# Minibinder design against the B12-binding domain of dimethylamine corrinoid protein 2

A loop histidine, part of the motif that coordinates cobalt in many B12 proteins, marks this site on the B12-binding domain of dimethylamine corrinoid protein 2 from Methanosarcina acetivorans.

Target sequence: LGVIVNGTVEGDVHDIGKSIVSTMLQSAGFEVHDIGRDVPIKNFVEKAKEVNADMIGLSALMTTTMQGQRDVIELLKEEGMRERVKVMVGGAPATQAWADKIGADCYAENASEAVAKAKELLLGK

Starting binder, 93 residues: SQRRRKEILVMFLIKAHEMFVHIEETEDVNAYELERIFDDTMGNLISYAEVIVGDQEIIKFFYNKHKEAKKNLTFDVILKALEDMTEKVKASN

Co-folded model of the target and the binder:
Amino acid sequence: LGVIVNGTVEGDVHDIGKSIVSTMLQSAGFEVHDIGRDVPIKNFVEKAKEVNADMIGLSALMTTTMQGQRDVIELLKEEGMRERVKVMVGGAPATQAWADKIGADCYAENASEAVAKAKELLLGK
Amino acid sequence: SQRRRKEILVMFLIKAHEMFVHIEETEDVNAYELERIFDDTMGNLISYAEVIVGDQEIIKFFYNKHKEAKKNLTFDVILKALEDMTEKVKASN
């Protein structure tokens, strides 16, 4: 259905929500590359290149770590990839307003919404 | 199978419990941040219960625990809620 790189941005907090999202995306039929938590900004982009990702999912649990979501988007722009890769953001401090501010393609409040948004953005025209 | 799906839900509940213990021990979160983290965690657990497990008694139980815990949200209340939810899922299996 599509190739998704999913992870939690640089920080030191365990993130069960990211794991649930990955599991539910896999159950829906997406090819999910869950790269874990505390993921350096560059690793998201490098993995997306490696697997030819259609989407990157970015979770942040803390307000201090959510800047990494912006940093990934900026790196995608610098690499000339921003238009080829959809970006979904989520996690405790993230909001629709934040997603809009940093230029993400969508915000998902929970794992069900993440699946729905991924289908909409990658399949649903 | 339904038994396997419930076993995976128990694993997520145990990991969620571990995460909140870790946050309490290592992070300086305020009440607002704690509430947002709890809401995010519960939203994802309820999503799994609804979509993958599909057991209405579990879904209602989780929803009620979320609502009740938020009346006076503390780490102790969160940990107890997750323990109760874990026992509910185990008992249903």

That histidine, target H14, precedes a helix bearing the nonpolar side chains I16, I20 and M24. The starting binder lay across this surface and neighboring loops with its first two helices. Each variant applied swaps to the running best binder. All structures and outcomes here were computed, so better and worse refer to predictions rather than measured binding.

## 1. M19D, H22D, T41I

Predicted affinity probably decreased, and the start remained the running best. On helix 1, D19 kept methionine's contacts and added hydrogen bonds to the backbone of target D15 and I16, while D22 hydrogen-bonded to target H14 where histidine had rested against it. On helix 2, I41 reached target I16. Binder N44 and S47 lost some contacts, however, which may have offset these gains.

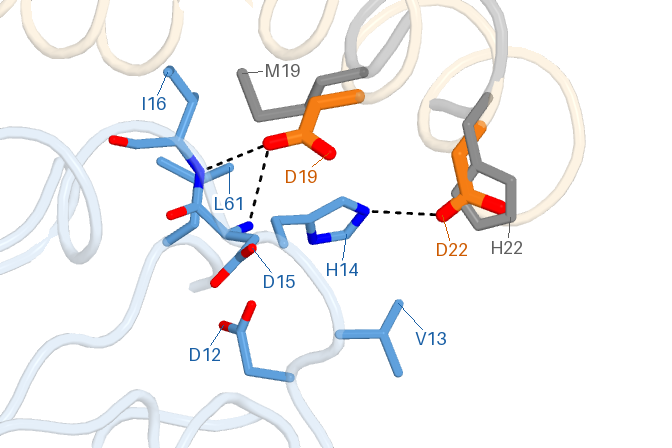
M19D and H22D near target H14, D15 and I16, with old side chains gray, new ones orange and target residues blue. In every panel, a dashed line is a polar contact in that particular model; only those that persist from model to model count as bonds in the text.

## 2. E33Y, L45W, V51F, I52Y

This variant was predicted to bind far worse and was dropped. On helix 2, L45 had contacted target I20, V51 and I52 had flanked target M24, and E33 had grazed target T63. With aromatics in these places, the binder could not be placed reliably. Crowding was a plausible cause, though no single swap could be blamed.

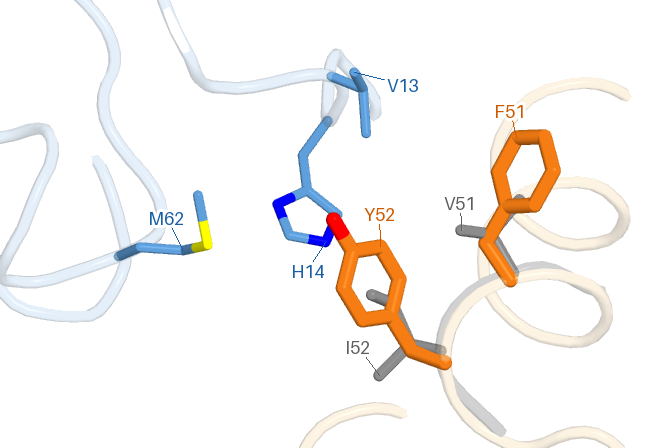
I52Y and V51F, with the old binder laid onto the new pose and target V13, H14 and M62 drawn.

## 3. N44F

Predicted affinity decreased sharply, so the asparagine stayed. From helix 2, N44 had nestled against target G17 and I20 and hydrogen-bonded to the backbone of target A111. Phenylalanine left the binding arrangement uncertain. Its ring cannot form that bond and was probably too large for a spot so near the target's backbone.

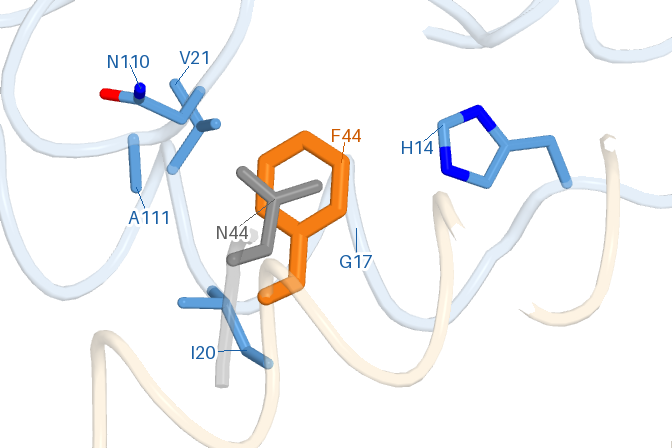
N44F with target G17, I20, N110 and A111.

## 4. F12M

The methionine variant was predicted to bind far worse and was set aside. On helix 1, F12 had covered target I16, S19 and I20, whereas M12 met I20 and T23. Elsewhere the binder gained contacts with target H14 and T63 but lost some with L61, G91 and A92. A flexible chain may have seated the binder less well than a broad ring.

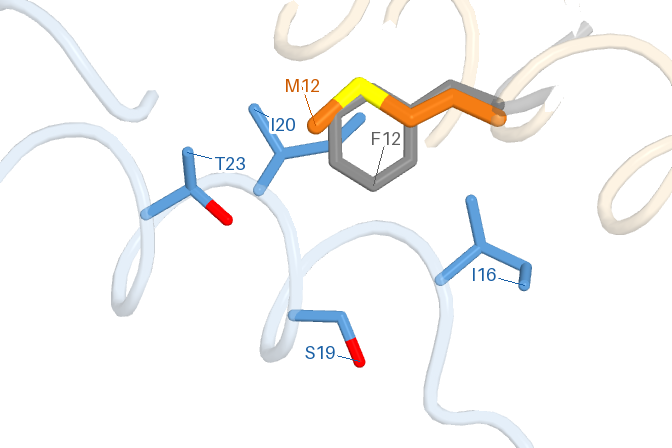
F12M beside target I16, S19, I20 and T23.

## 5. E27M, R36F, T41W, Y48I

A large decrease in predicted affinity ruled out this combination. On helix 2, R36 had hydrogen-bonded to the backbone of target A92 and P93, and Y48 had lain on target I20 and M24. Binder T41 and loop residue E27 had only brushed the target. No dependable complex emerged, so lost bonds, reduced packing and tryptophan's bulk all remained possible causes.

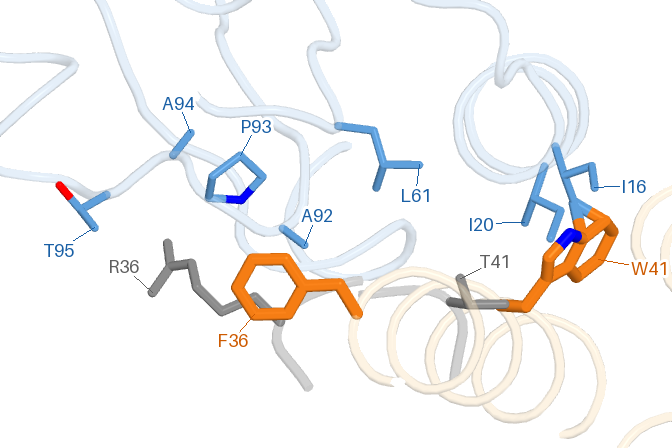
R36F and T41W with target I16, L61, A92 and P93.

## 6. F12V

With valine, the binder was predicted to bind far worse, and F12 was retained. No trustworthy pose replaced the one in which the ring had spanned target I16, S19 and I20. Together with the methionine result, this suggested that nonpolar character alone was insufficient and that the ring's size or shape mattered.

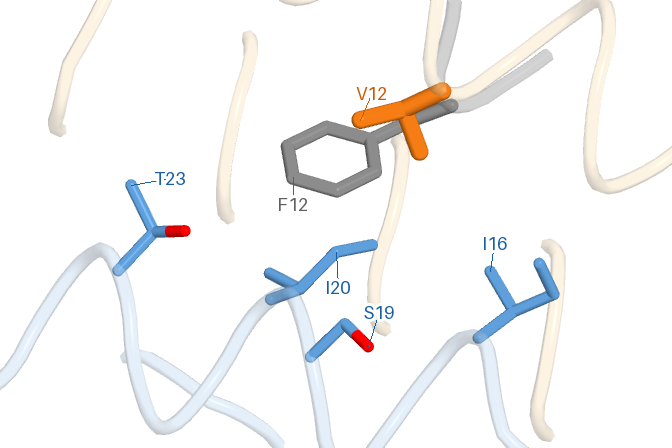
F12V with target I16, S19, I20 and T23.

## 7. N44Y

Predicted affinity decreased steeply, leaving the running best unchanged. Like phenylalanine, tyrosine gave no reliable placement. Its hydroxyl apparently could not substitute for asparagine's bond to target A111, consistent with too little room for a ring beside target G17 and I20.

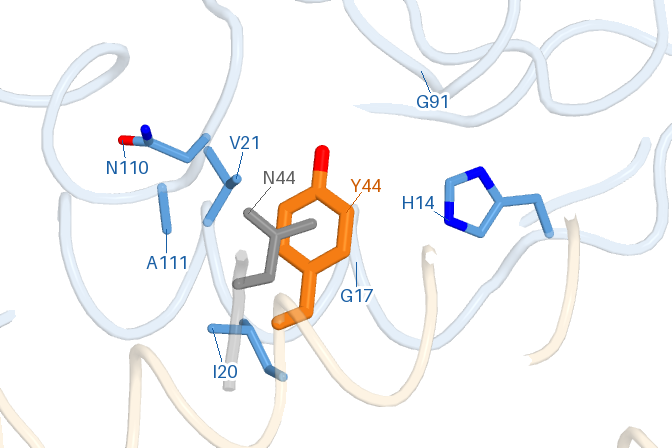
N44Y with target G17, I20, V21 and A111.

## 8. K15H, M19D, H22D, D40Y

This variant was predicted to bind better and became the running best. On helix 2, Y40 kept aspartate's contacts with target G91 and A92 and extended to I16 and L61, a largely nonpolar patch that should suit a ring better than a charge. Binder D19 hydrogen-bonded to the backbone of target I16, and D22 to target H14, which also gained binder I23 and E27 as neighbors. H15 lost lysine's contact with target I16.

Both aspartates had appeared in variant 1 without a gain. That made D40Y a plausible contributor, although no variant isolated it.

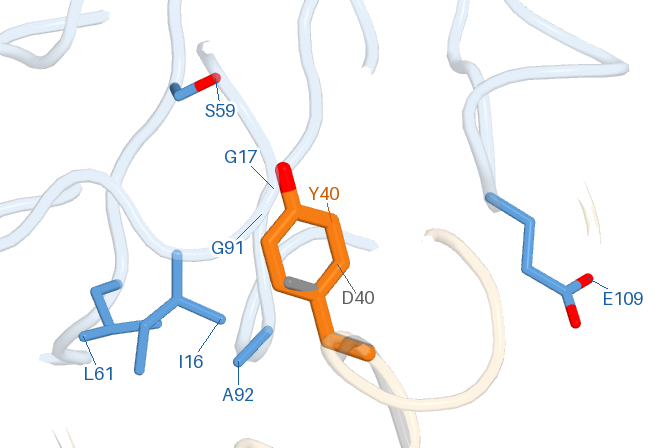
D40Y among target I16, L61, G91 and A92.

## 9. F12L, R36S, Y40I, T41Y

These swaps greatly decreased predicted affinity and were discarded. They removed the F12 ring from the target helix, the Y40 ring from around target L61 and A92, and the R36 bonds to the target backbone, while adding bulk beside target I16. The resulting pose was too uncertain to separate these effects.

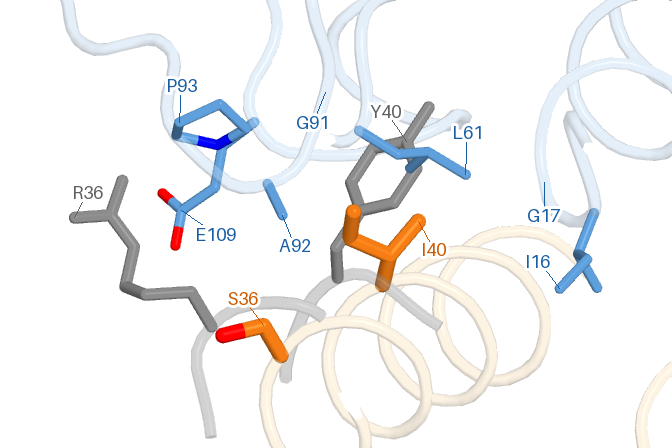
Y40I and R36S with target L61, G91, A92 and P93.

## 10. N64R

Predicted affinity increased slightly, and the swap was carried forward. Neither asparagine nor arginine at this helix 3 position touched the target consistently, so the contacts did not explain the gain.

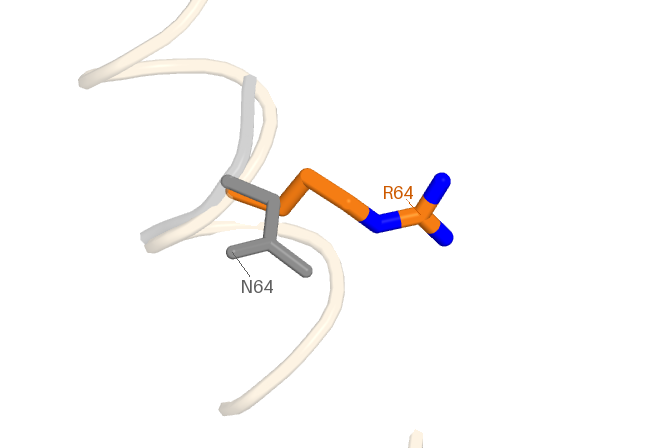
N64R, with no target residue close enough to draw.

## 11. L13V, Y63K, T86I

The variant was predicted to bind worse and was not kept. These positions, on helices 1, 3 and 4, had no lasting target contact before or after. An effect on the binder's own fold was possible, but the interface offered no explanation.

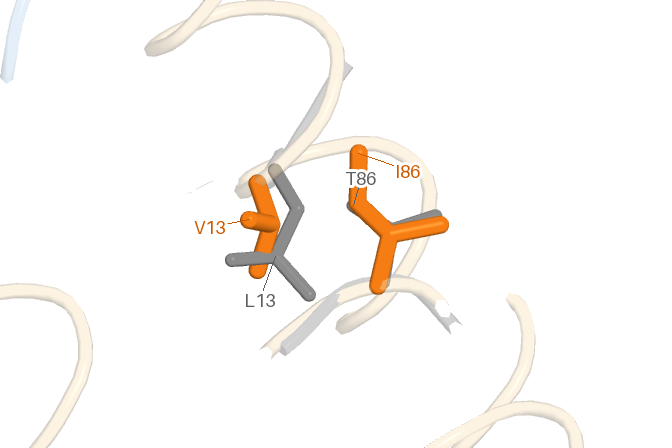
L13V and T86I, with no target residue within drawing range.

## 12. E33T, Y40F, G43Q, N44W

Predicted affinity decreased by a wide margin, and the running best stood. These helix 2 swaps left no credible docking arrangement. E33 and G43 had only skimmed the target, while Y40 had contacted target I16, G91 and A92, and N44 had bonded to target A111. The result matched the earlier aromatics at position 44, though the other swaps may have contributed.

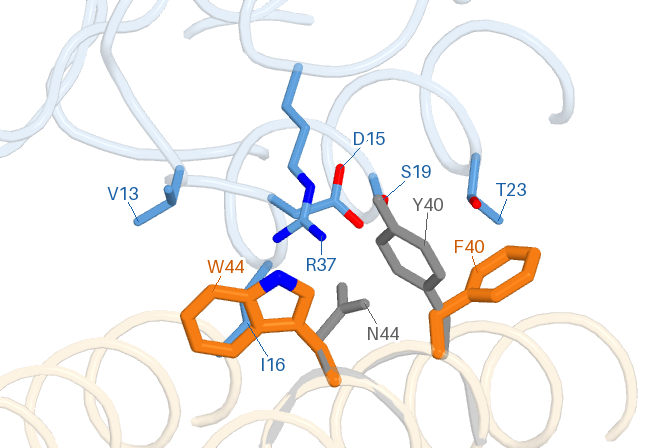
N44W and Y40F, with the old binder laid onto the new pose and target D15, I16, S19 and T23 drawn.

## 13. L13V, T41I, Q56E

Predicted affinity was essentially unchanged, and the swaps were not adopted. I41 settled against target I16, which threonine had hardly reached, while positions 13 and 56 stayed off the interface. Binder F12 and H15 also gained contact with target I16, and H15 bonded to target D15. Losses at binder V29, Y40 and N44 may have balanced these additions.

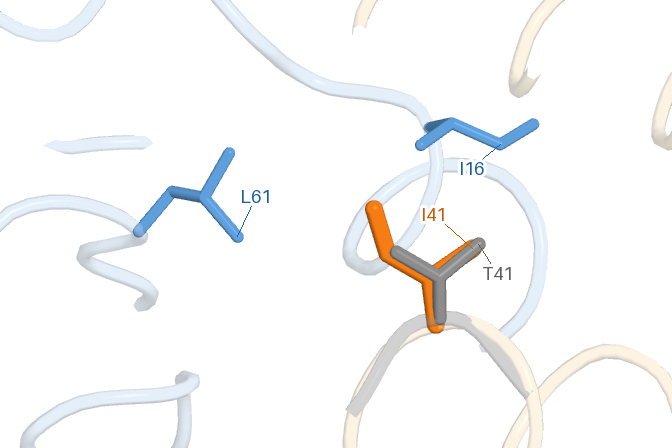
T41I beside target I16 and L61.

## 14. E24K, Y32E, T41I

This combination was predicted to bind better and became the running best. I41 again supplied a nonpolar partner for target I16, binder F12 regained that residue, and binder H15 hydrogen-bonded to target D15. Binder R36 lost hydrogen bonds to the target backbone, and V29 left target M62.

Neither position 24 on helix 1 nor position 32 on helix 2 held a target contact before or after. Since variant 13 also contained T41I, the difference may have come indirectly from the accompanying swaps.

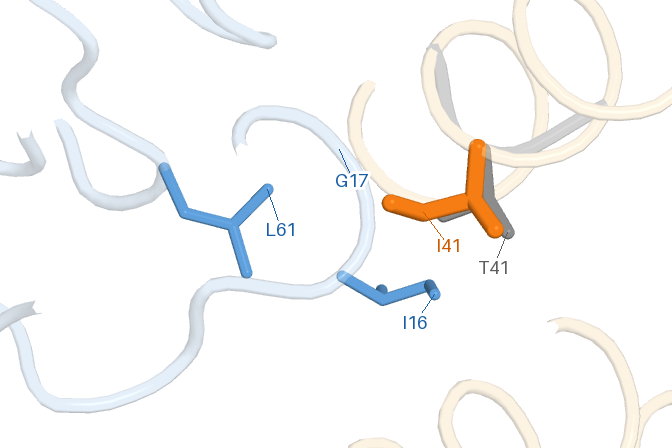
T41I beside target I16, G17 and L61.

## What this target wants from a binder

Variant 14 was the best overall and was predicted to bind far better than the start. It carried K15H, M19D, H22D, E24K, Y32E, D40Y, T41I and N64R.

Final sequence: SQRRRKEILVMFLIHAHEDFVDIKETEDVNAEELERIFDYIMGNLISYAEVIVGDQEIIKFFYRKHKEAKKNLTFDVILKALEDMTEKVKASN

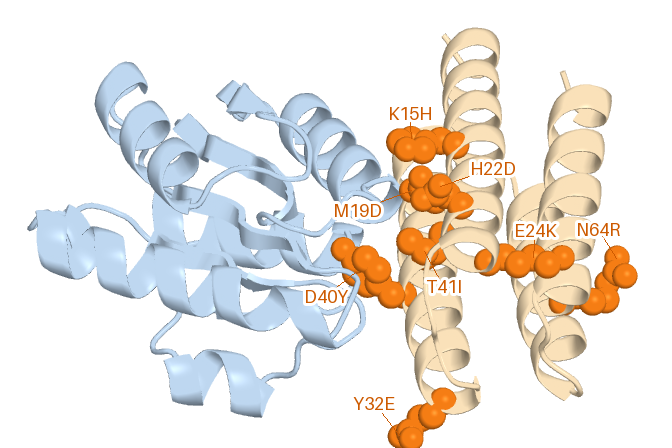
The final complex, with the target pale blue, the binder pale orange and side chains that differ from the start as orange spheres.

The predictions most clearly favored keeping two binder residues: phenylalanine at 12, spread across the target helix, and a compact asparagine at 44, bonded to the backbone of target G17 and A111. Binder L45, Y48 and V51 provided nonpolar cover for target I20 and M24, and S47 hydrogen-bonded to target S112.

Other preferences rested on combined swaps. The favored design placed tyrosine at 40 against target L61, G91 and A92, and isoleucine at 41 against target I16. It met the target's H14 to I16 stretch with hydrogen bonds from binder H15, D19 and D22, although D19 sat near the like charge of target D15.

The predictions disfavored methionine or valine at 12, aromatics at 44, and loading helix 2 with several new bulky rings at once.